Engineer: The starting design is a 63-residue minibinder against a DUF6985 domain-containing protein from Olsenella.

Target sequence: MSSITREVWGRKLKLEVYPEGGKSQSDAQSLALERLCSAWDAVNKSASKLKEYCAKDGDGGDMENVFRYVTPRYLFLPKTQRKRTVALMCEYRFDPEHGIALVFENETLREIGLQDIIL

Starting design: MLSREGRRREERKERESRRRRDRLYRLLARKMGVKDVEEIKRRYASFTWFELLMAVLLTPVAN

Folding the sequences together gives this model.
Amino acid sequence: MSSITREVWGRKLKLEVYPEGGKSQSDAQSLALERLCSAWDAVNKSASKLKEYCAKDGDGGDMENVFRYVTPRYLFLPKTQRKRTVALMCEYRFDPEHGIALVFENETLREIGLQDIIL
Amino acid sequence: MLSREGRRREERKERESRRRRDRLYRLLARKMGVKDVEEIKRRYASFTWFELLMAVLLTPVAN
């Protein structure tokens, strides 16, 4: 298991990296991760869309400080990489069972949902 | 005590959670090559939803 350290929404975090299948990263998975890391601003800019997501679920009140409710824990690398895909997988205070996933394709936020949206 | 609307909303959330968990059992059974999903449900009944999700994501497909 590998990890990387990055700043997410104002906090420096160590994020575990999980390639699908549980073994070593393929070249495609490694490229997807490397490209998102080189454009990491995309992850930090996702905070506004994340706040909208949490508000639509009726969770919390004012979500001005998203890191109080959402804690990034790991990066998931799907096996299929038709588009470079990395998911930021998070714990969520108001739904600790299902959490939140932010799915990035080609270094662009494409979807926010429960962690099983990566299936 | 929850209102009538509150009880119905909580019941709906519980049904949705059960559906999501059942999907994970079915996917895990498929990946492991197990035809009887009830066996998987019994074997992994104590797993959290997250543990089940990780099992699905990290298990290679059986031939």

How does it sit?

Analyst: It uses two helices. From helix 1, Ser17 hydrogen-bonds to the target's Glu97, Arg20 forms a salt bridge with its Asp116, and Arg23 and Leu27 rest on its Leu119. Helix 3 lays Trp49, Phe50, Leu53, Met54, Leu57 and Leu58 across a surface running from the target's Glu97 to its Gly22. All structures and outcomes here are model predictions, so experiments might show something different.

Engineer: What happens with Arg23→Lys/Leu57→His? Arg23 touches target Leu119, while Leu57 meets target Phe76 and Ile118 and makes a backbone hydrogen bond with Gly21.

Analyst: The design ranks worse. His57 keeps the backbone bond and hydrogen-bonds to the target's Ile118 backbone, but binder Leu53 loses target Asp116 and Leu119. A polar ring may suit this greasy spot poorly, though Lys23 could share the blame.

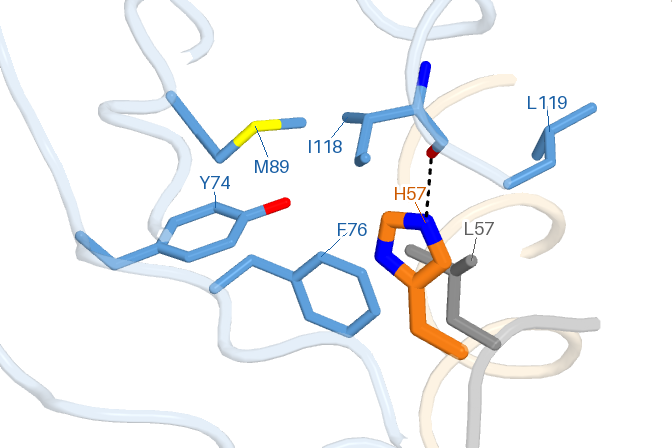
Leu57→His near target Phe76 and Ile118, with the old side chain gray, the new one orange and target residues blue. The close-ups each come from a single predicted structure, whose polar contacts are dashed; a bond that most other predictions lack is treated as absent in the text.

Engineer: And Ser17→His/Trp49→Leu? The serine bonds to target Glu97, and the tryptophan lies against target Glu97, His98, Gln115 and Asp116.

Analyst: It underperforms badly in silico, and the binder cannot be placed reliably. Leucine probably cannot cover what the broad indole does, but His17 may also contribute.

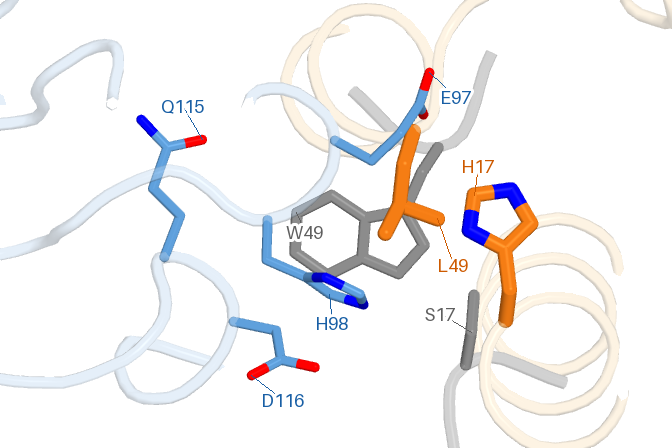
Ser17→His/Trp49→Leu with target Glu97, His98, Gln115 and Asp116.

Engineer: What about Trp49→Tyr/Leu58→Phe? That changes the same tryptophan and a leucine resting on target Gly22.

Analyst: The modelled interface deteriorates sharply. Tyr49 keeps target Glu97 and His98 and hydrogen-bonds to Asp116, but no longer reaches Gln115. Phe58 only grazes the target around Gly22, so both rings may fit less snugly than the originals.

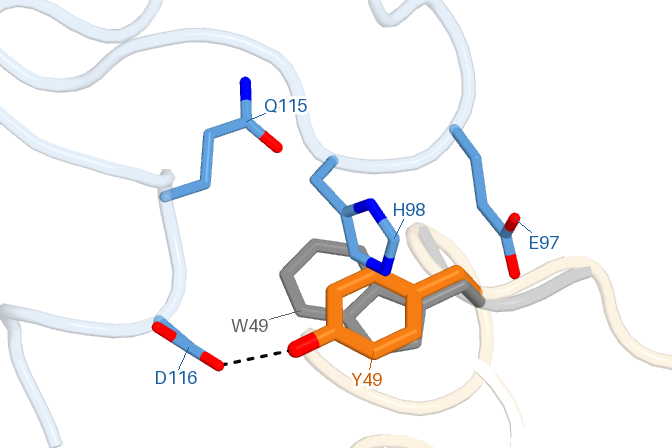
Trp49→Tyr with target Glu97, His98, Gln115 and Asp116.

Engineer: Arg18→Ala changes a binder residue in helix 1 with no lasting target contact. What does it do?

Analyst: It is predicted to boost binding, and this design becomes the reference. Ala18 stays clear of the target too. Binder Leu58 gains a backbone hydrogen bond with target Gly22, while Ser17 loses its bond to target Glu97. Alanine may steady this heavily charged helix, but the contacts offer no clear explanation.

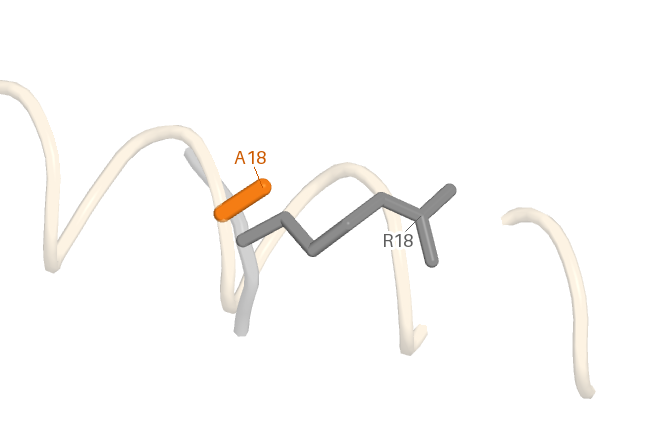
Arg18→Ala, with no target residue close enough to draw.

Engineer: How does Arg20→Leu/Leu57→Trp fare? Arg20 touches target Leu114 and pairs with Asp116, and Leu57 sits against target Phe76 and Ile118.

Analyst: It ranks about level, so the reference stays. Leu20 meets target His98 and Leu114, and binder Arg23 takes over the salt bridge to target Asp116. Trp57 spreads onto more of the target, including Pro19, Leu77 and Pro78. That extra surface may offset losses elsewhere, such as binder Met54 leaving target Tyr74.

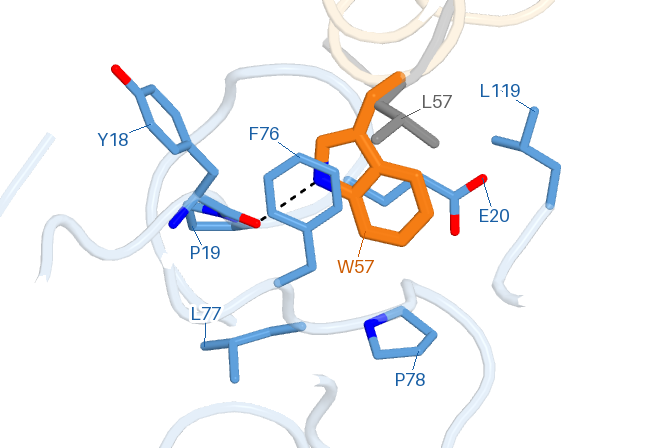
Leu57→Trp with target Tyr18, Pro19, Glu20, Phe76, Leu77, Pro78 and Leu119.

Engineer: And Leu24→Ile, at a binder position that only brushes target Leu119?

Analyst: Predicted binding weakens greatly. Ile24 brushes the same residue, but binder Arg23 comes off it, and Leu58 loses its backbone bond to target Gly22. Isoleucine branches close to the backbone and may disturb the helix or its packing, although the contacts hardly account for so large a drop.

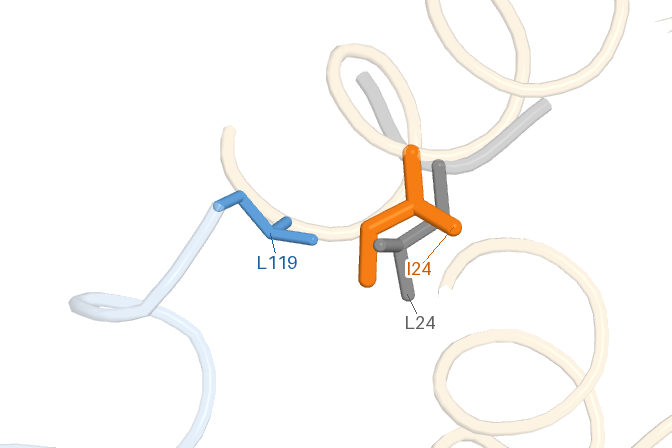
Leu24→Ile beside target Leu119.

Engineer: In helix 3, Phe50 leans on target Tyr74, and Leu53 on target Gln115, Asp116 and Leu119. What comes of Phe50→Leu/Leu53→Tyr?

Analyst: The design ranks far worse, with no dependable binding arrangement. Tyrosine may be too bulky for the space at 53, though its effect cannot be separated from that of Leu50.

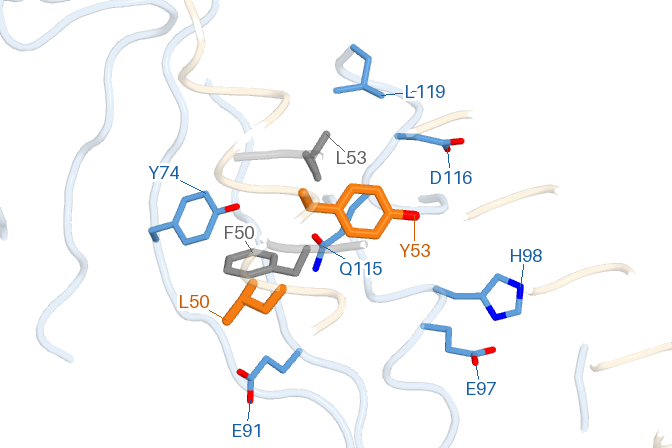
Phe50→Leu/Leu53→Tyr with target Tyr74, Gln115, Asp116 and Leu119.

Engineer: What about Arg23→Tyr/Lys31→Asp? Arg23 lies on target Leu119, and in the reference Lys31 forms a salt bridge with target Glu20.

Analyst: This is predicted to diminish binding substantially. Tyr23 still touches target Leu119, but Asp31 makes no regular contact, and binder Leu58 loses its backbone bond to target Gly22. An acid near the target's Glu20 could be repelled, or the tyrosine could shift the fit.

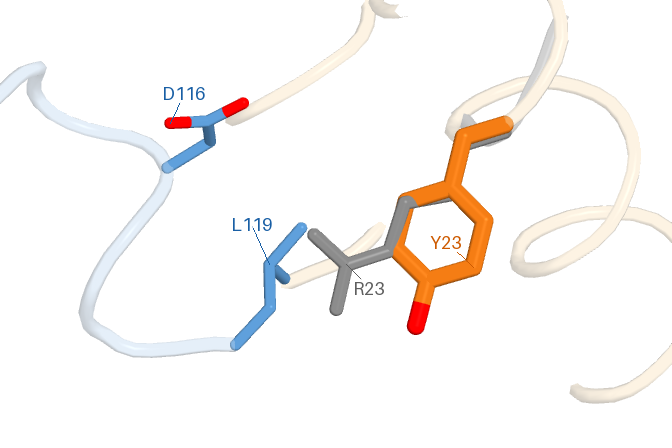
Arg23→Tyr with target Asp116 and Leu119.

Engineer: Leu53→Thr/Met54→Ile changes the leucine by target Gln115 and Leu119, and the methionine on target Tyr18 and Tyr74. What is the result?

Analyst: It falls far below the reference in silico, and the prediction settles on no trustworthy complex. Both replacements are shorter and branch near the backbone, which plausibly costs reach and helix stability.

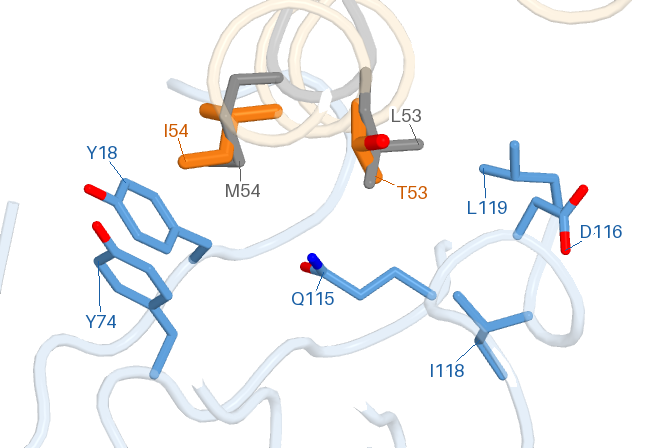
Leu53→Thr/Met54→Ile with target Tyr18, Tyr74, Gln115 and Leu119.

Engineer: And Arg20→Asn/Leu57→His, replacing the binder's contacts with target Leu114 and Asp116, and with Phe76 and Ile118?

Analyst: The ranking drops steeply, and the binder's position becomes uncertain. Asparagine cannot form the salt bridge, and histidine brings polarity to a hydrophobic patch. Together they may loosen both helices' hold.

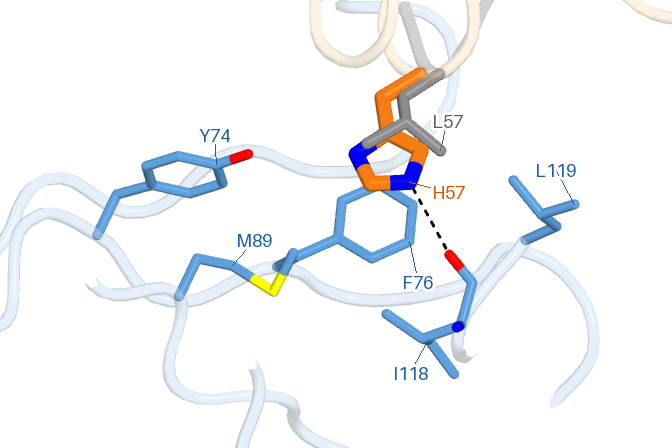
Leu57→His with target Tyr74, Phe76, Met89, Ile118 and Leu119.

Engineer: How about Phe50→Gln/Leu57→Ile? Phe50 touches target Tyr74, and Leu57 touches target Phe76 and Ile118.

Analyst: The modelled interface improves, and both mutations enter the reference. Gln50 hydrogen-bonds to target Gln115 and the Glu97 backbone. Ile57 keeps target Phe76 and trades Ile118 for Tyr74, while binder Ser17 regains target Glu97. The amide likely suits the polar groups near 50, though neither mutation appears alone.

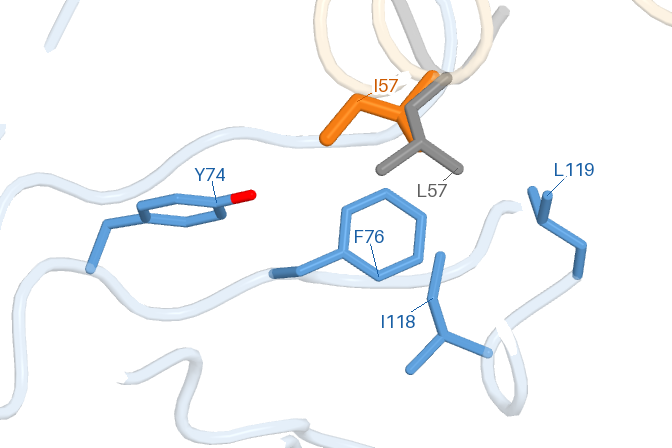
Leu57→Ile with target Tyr74, Phe76, Ile118 and Leu119.

Engineer: What does Ser17→Phe/Arg20→Met do? Ser17 bonds to target Glu97, and Arg20 meets target Leu114 and Asp116.

Analyst: The design underperforms by a wide margin in silico. Phe17 lies against target His98 and Leu114, and Met20 against Leu114 and Asp116. Binder Arg23 picks up the salt bridge, but Leu53 loses target Leu119. Greasy contacts seem a poor exchange for polar ones beside these acids.

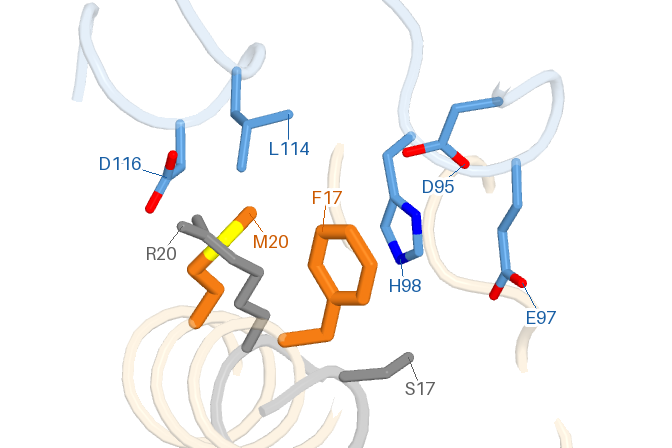
Ser17→Phe/Arg20→Met with target Glu97, His98, Leu114 and Asp116.

Engineer: And Arg20→Glu/Trp49→Tyr? Both original residues touch target Asp116, and the tryptophan also covers Glu97, His98 and Gln115.

Analyst: A large loss of binding is predicted. Glu20 hydrogen-bonds to target His98 but puts a negative charge near Asp116. Tyr49 again bonds to target Asp116 and misses Gln115. Repulsion and reduced coverage probably outweigh the salt bridge that binder Arg23 gains with target Asp116.

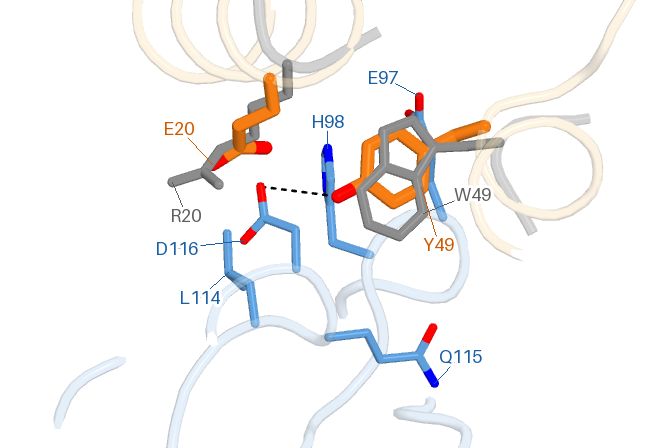
Arg20→Glu/Trp49→Tyr with target Glu97, His98, Leu114, Gln115 and Asp116.

Engineer: What about Lys31→His/Ile57→Leu? Lys31 pairs with target Glu20, and Ile57 rests on target Tyr74 and Phe76.

Analyst: This one outperforms the reference in silico and replaces it. His31 has no persistent target contact, so that salt bridge appears dispensable. Leu57 recovers target Ile118, and binder Gln50 adds a hydrogen bond to the target's Pro96 backbone and nestles against Gln115. Leucine may seat helix 3 better, though His31 could also help.

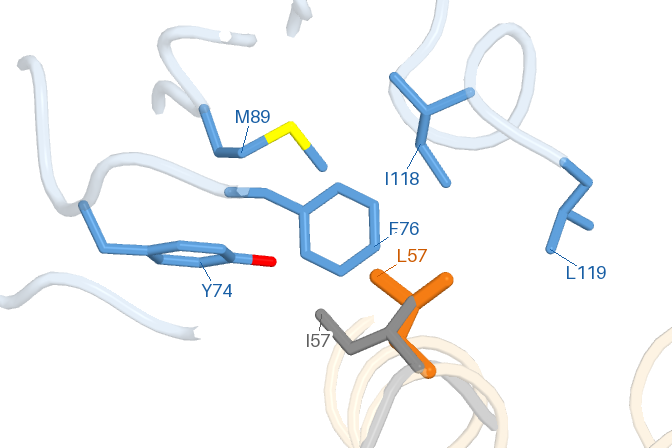
Ile57→Leu with target Tyr74, Phe76, Met89, Ile118 and Leu119.

Engineer: How does Arg20→Tyr/Trp49→Asn compare? Arg20 now touches target His98 as well as Leu114 and Asp116, and Trp49 spans its usual patch.

Analyst: The modelled interface deteriorates markedly. Tyr20 keeps those neighbors without the salt bridge, which passes to binder Arg23. Asn49 holds only target Glu97, and binder Gln50 loses its bonds to the target backbone. The large indole may help keep the neighboring glutamine in position.

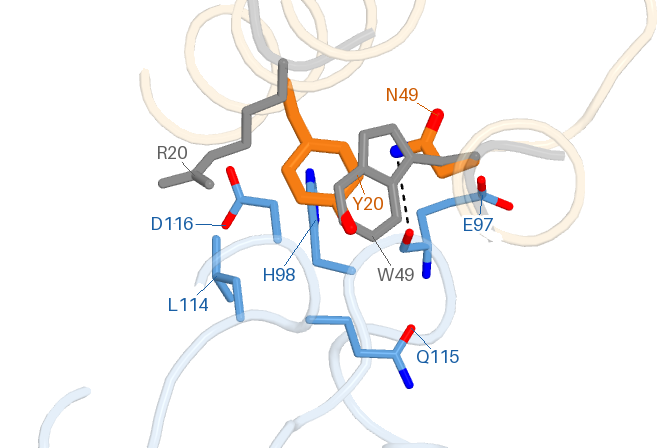
Arg20→Tyr/Trp49→Asn with target Glu97, His98, Leu114, Gln115 and Asp116.

Engineer: And Trp49→His/Leu58→His? Along with that tryptophan, it changes the leucine against target Tyr18 and Gly22.

Analyst: It ranks much worse. His49 hydrogen-bonds to target Asp116 but misses Gln115, and binder Arg20 loses its salt bridge. His58 keeps the leucine's neighbors, while binder Pro60 leaves target Gly21. The imidazoles probably bury less hydrophobic surface than the side chains they replace.

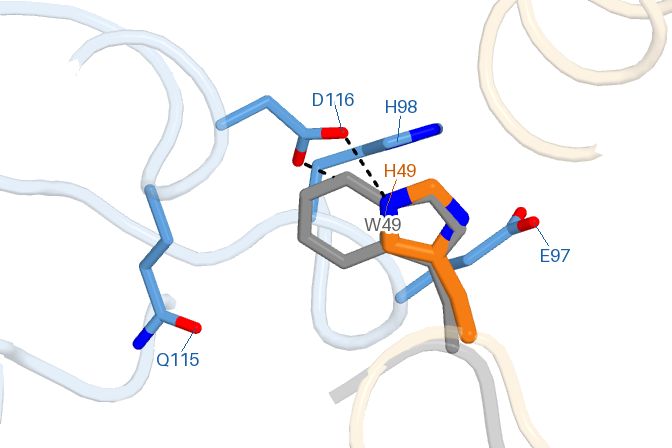
Trp49→His with target Glu97, His98, Gln115 and Asp116.

Engineer: What happens with Leu27→Met/Leu53→Arg? Both leucines touch target Leu119, and Leu53 also meets target Gln115.

Analyst: The pair is predicted to weaken binding considerably. Met27 keeps its contact, and Arg53 hydrogen-bonds to target Tyr74 and the backbones of Gln115 and Ile118. However, binder Gln50 loses its bond to target Pro96. Those new bonds may not repay the cost of burying a long, charged side chain.

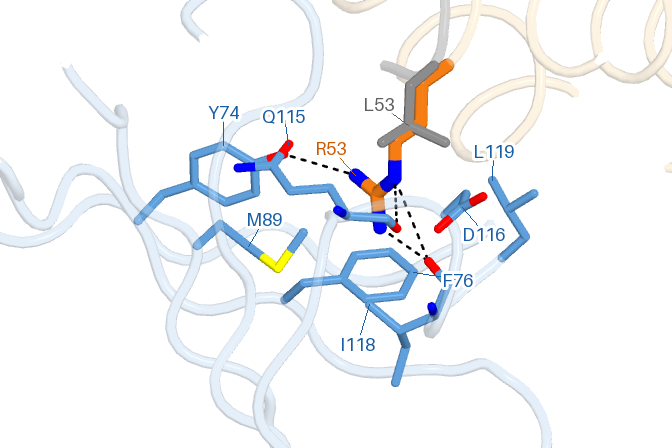
Leu53→Arg with target Tyr74, Gln115, Ile118 and Leu119.

Engineer: And Leu53→Ala alone, at that same spot by target Gln115 and Leu119?

Analyst: It underperforms heavily in silico. Ala53 scarcely reaches target Leu119, binder Arg23 slips off that residue, and Gln50 loses its bond to target Pro96. As a single mutation, it points directly to Leu53, whose bulk likely fills a gap and supports nearby contacts.

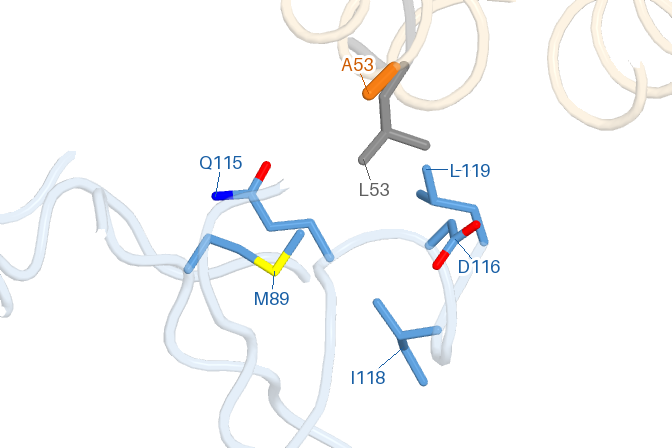
Leu53→Ala with target Met89, Gln115, Asp116, Ile118 and Leu119.

Engineer: Which design is best overall?

Analyst: The one carrying Arg18→Ala/Lys31→His/Phe50→Gln, with leucine restored at 57. It ranks far better than the start, and its interface is predicted with confidence.

Final design: MLSREGRRREERKERESARRRDRLYRLLARHMGVKDVEEIKRRYASFTWQELLMAVLLTPVAN

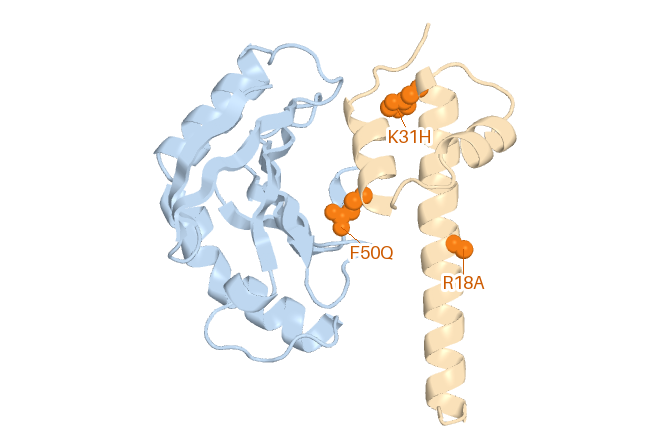
The whole final complex, with the target pale blue, the binder pale orange and side chains that differ from the start as orange spheres.

Engineer: So what does this target want from a binder?

Analyst: The predictions favor a hydrophobic helix 3 face with well-placed polar partners. On the binder, that means broad Trp49 over target Glu97, His98, Gln115 and Asp116, and Leu53 against target Gln115 and Leu119. Position 57 favors a hydrophobic side chain by target Phe76 and Ile118, with leucine in the best design. Met54 and Leu58 cover the area around target Tyr18, and Gln50 offers an amide to target Gln115 and the Pro96 and Glu97 backbones.

In helix 1, they favor Ser17 by target Glu97, Arg20 by target Asp116, and Arg23 and Leu27 on target Leu119. Alanine suits binder position 18, and leucine beats isoleucine at 24.

They disfavor alanine at 53 and, on evidence from paired mutations, smaller side chains at 49, polar or bulky ones at 53, histidine at 57, rings at 58, and acids near the target's Asp116 or Glu20. Extra hydrogen bonds that come at the expense of close packing generally bring no predicted gain.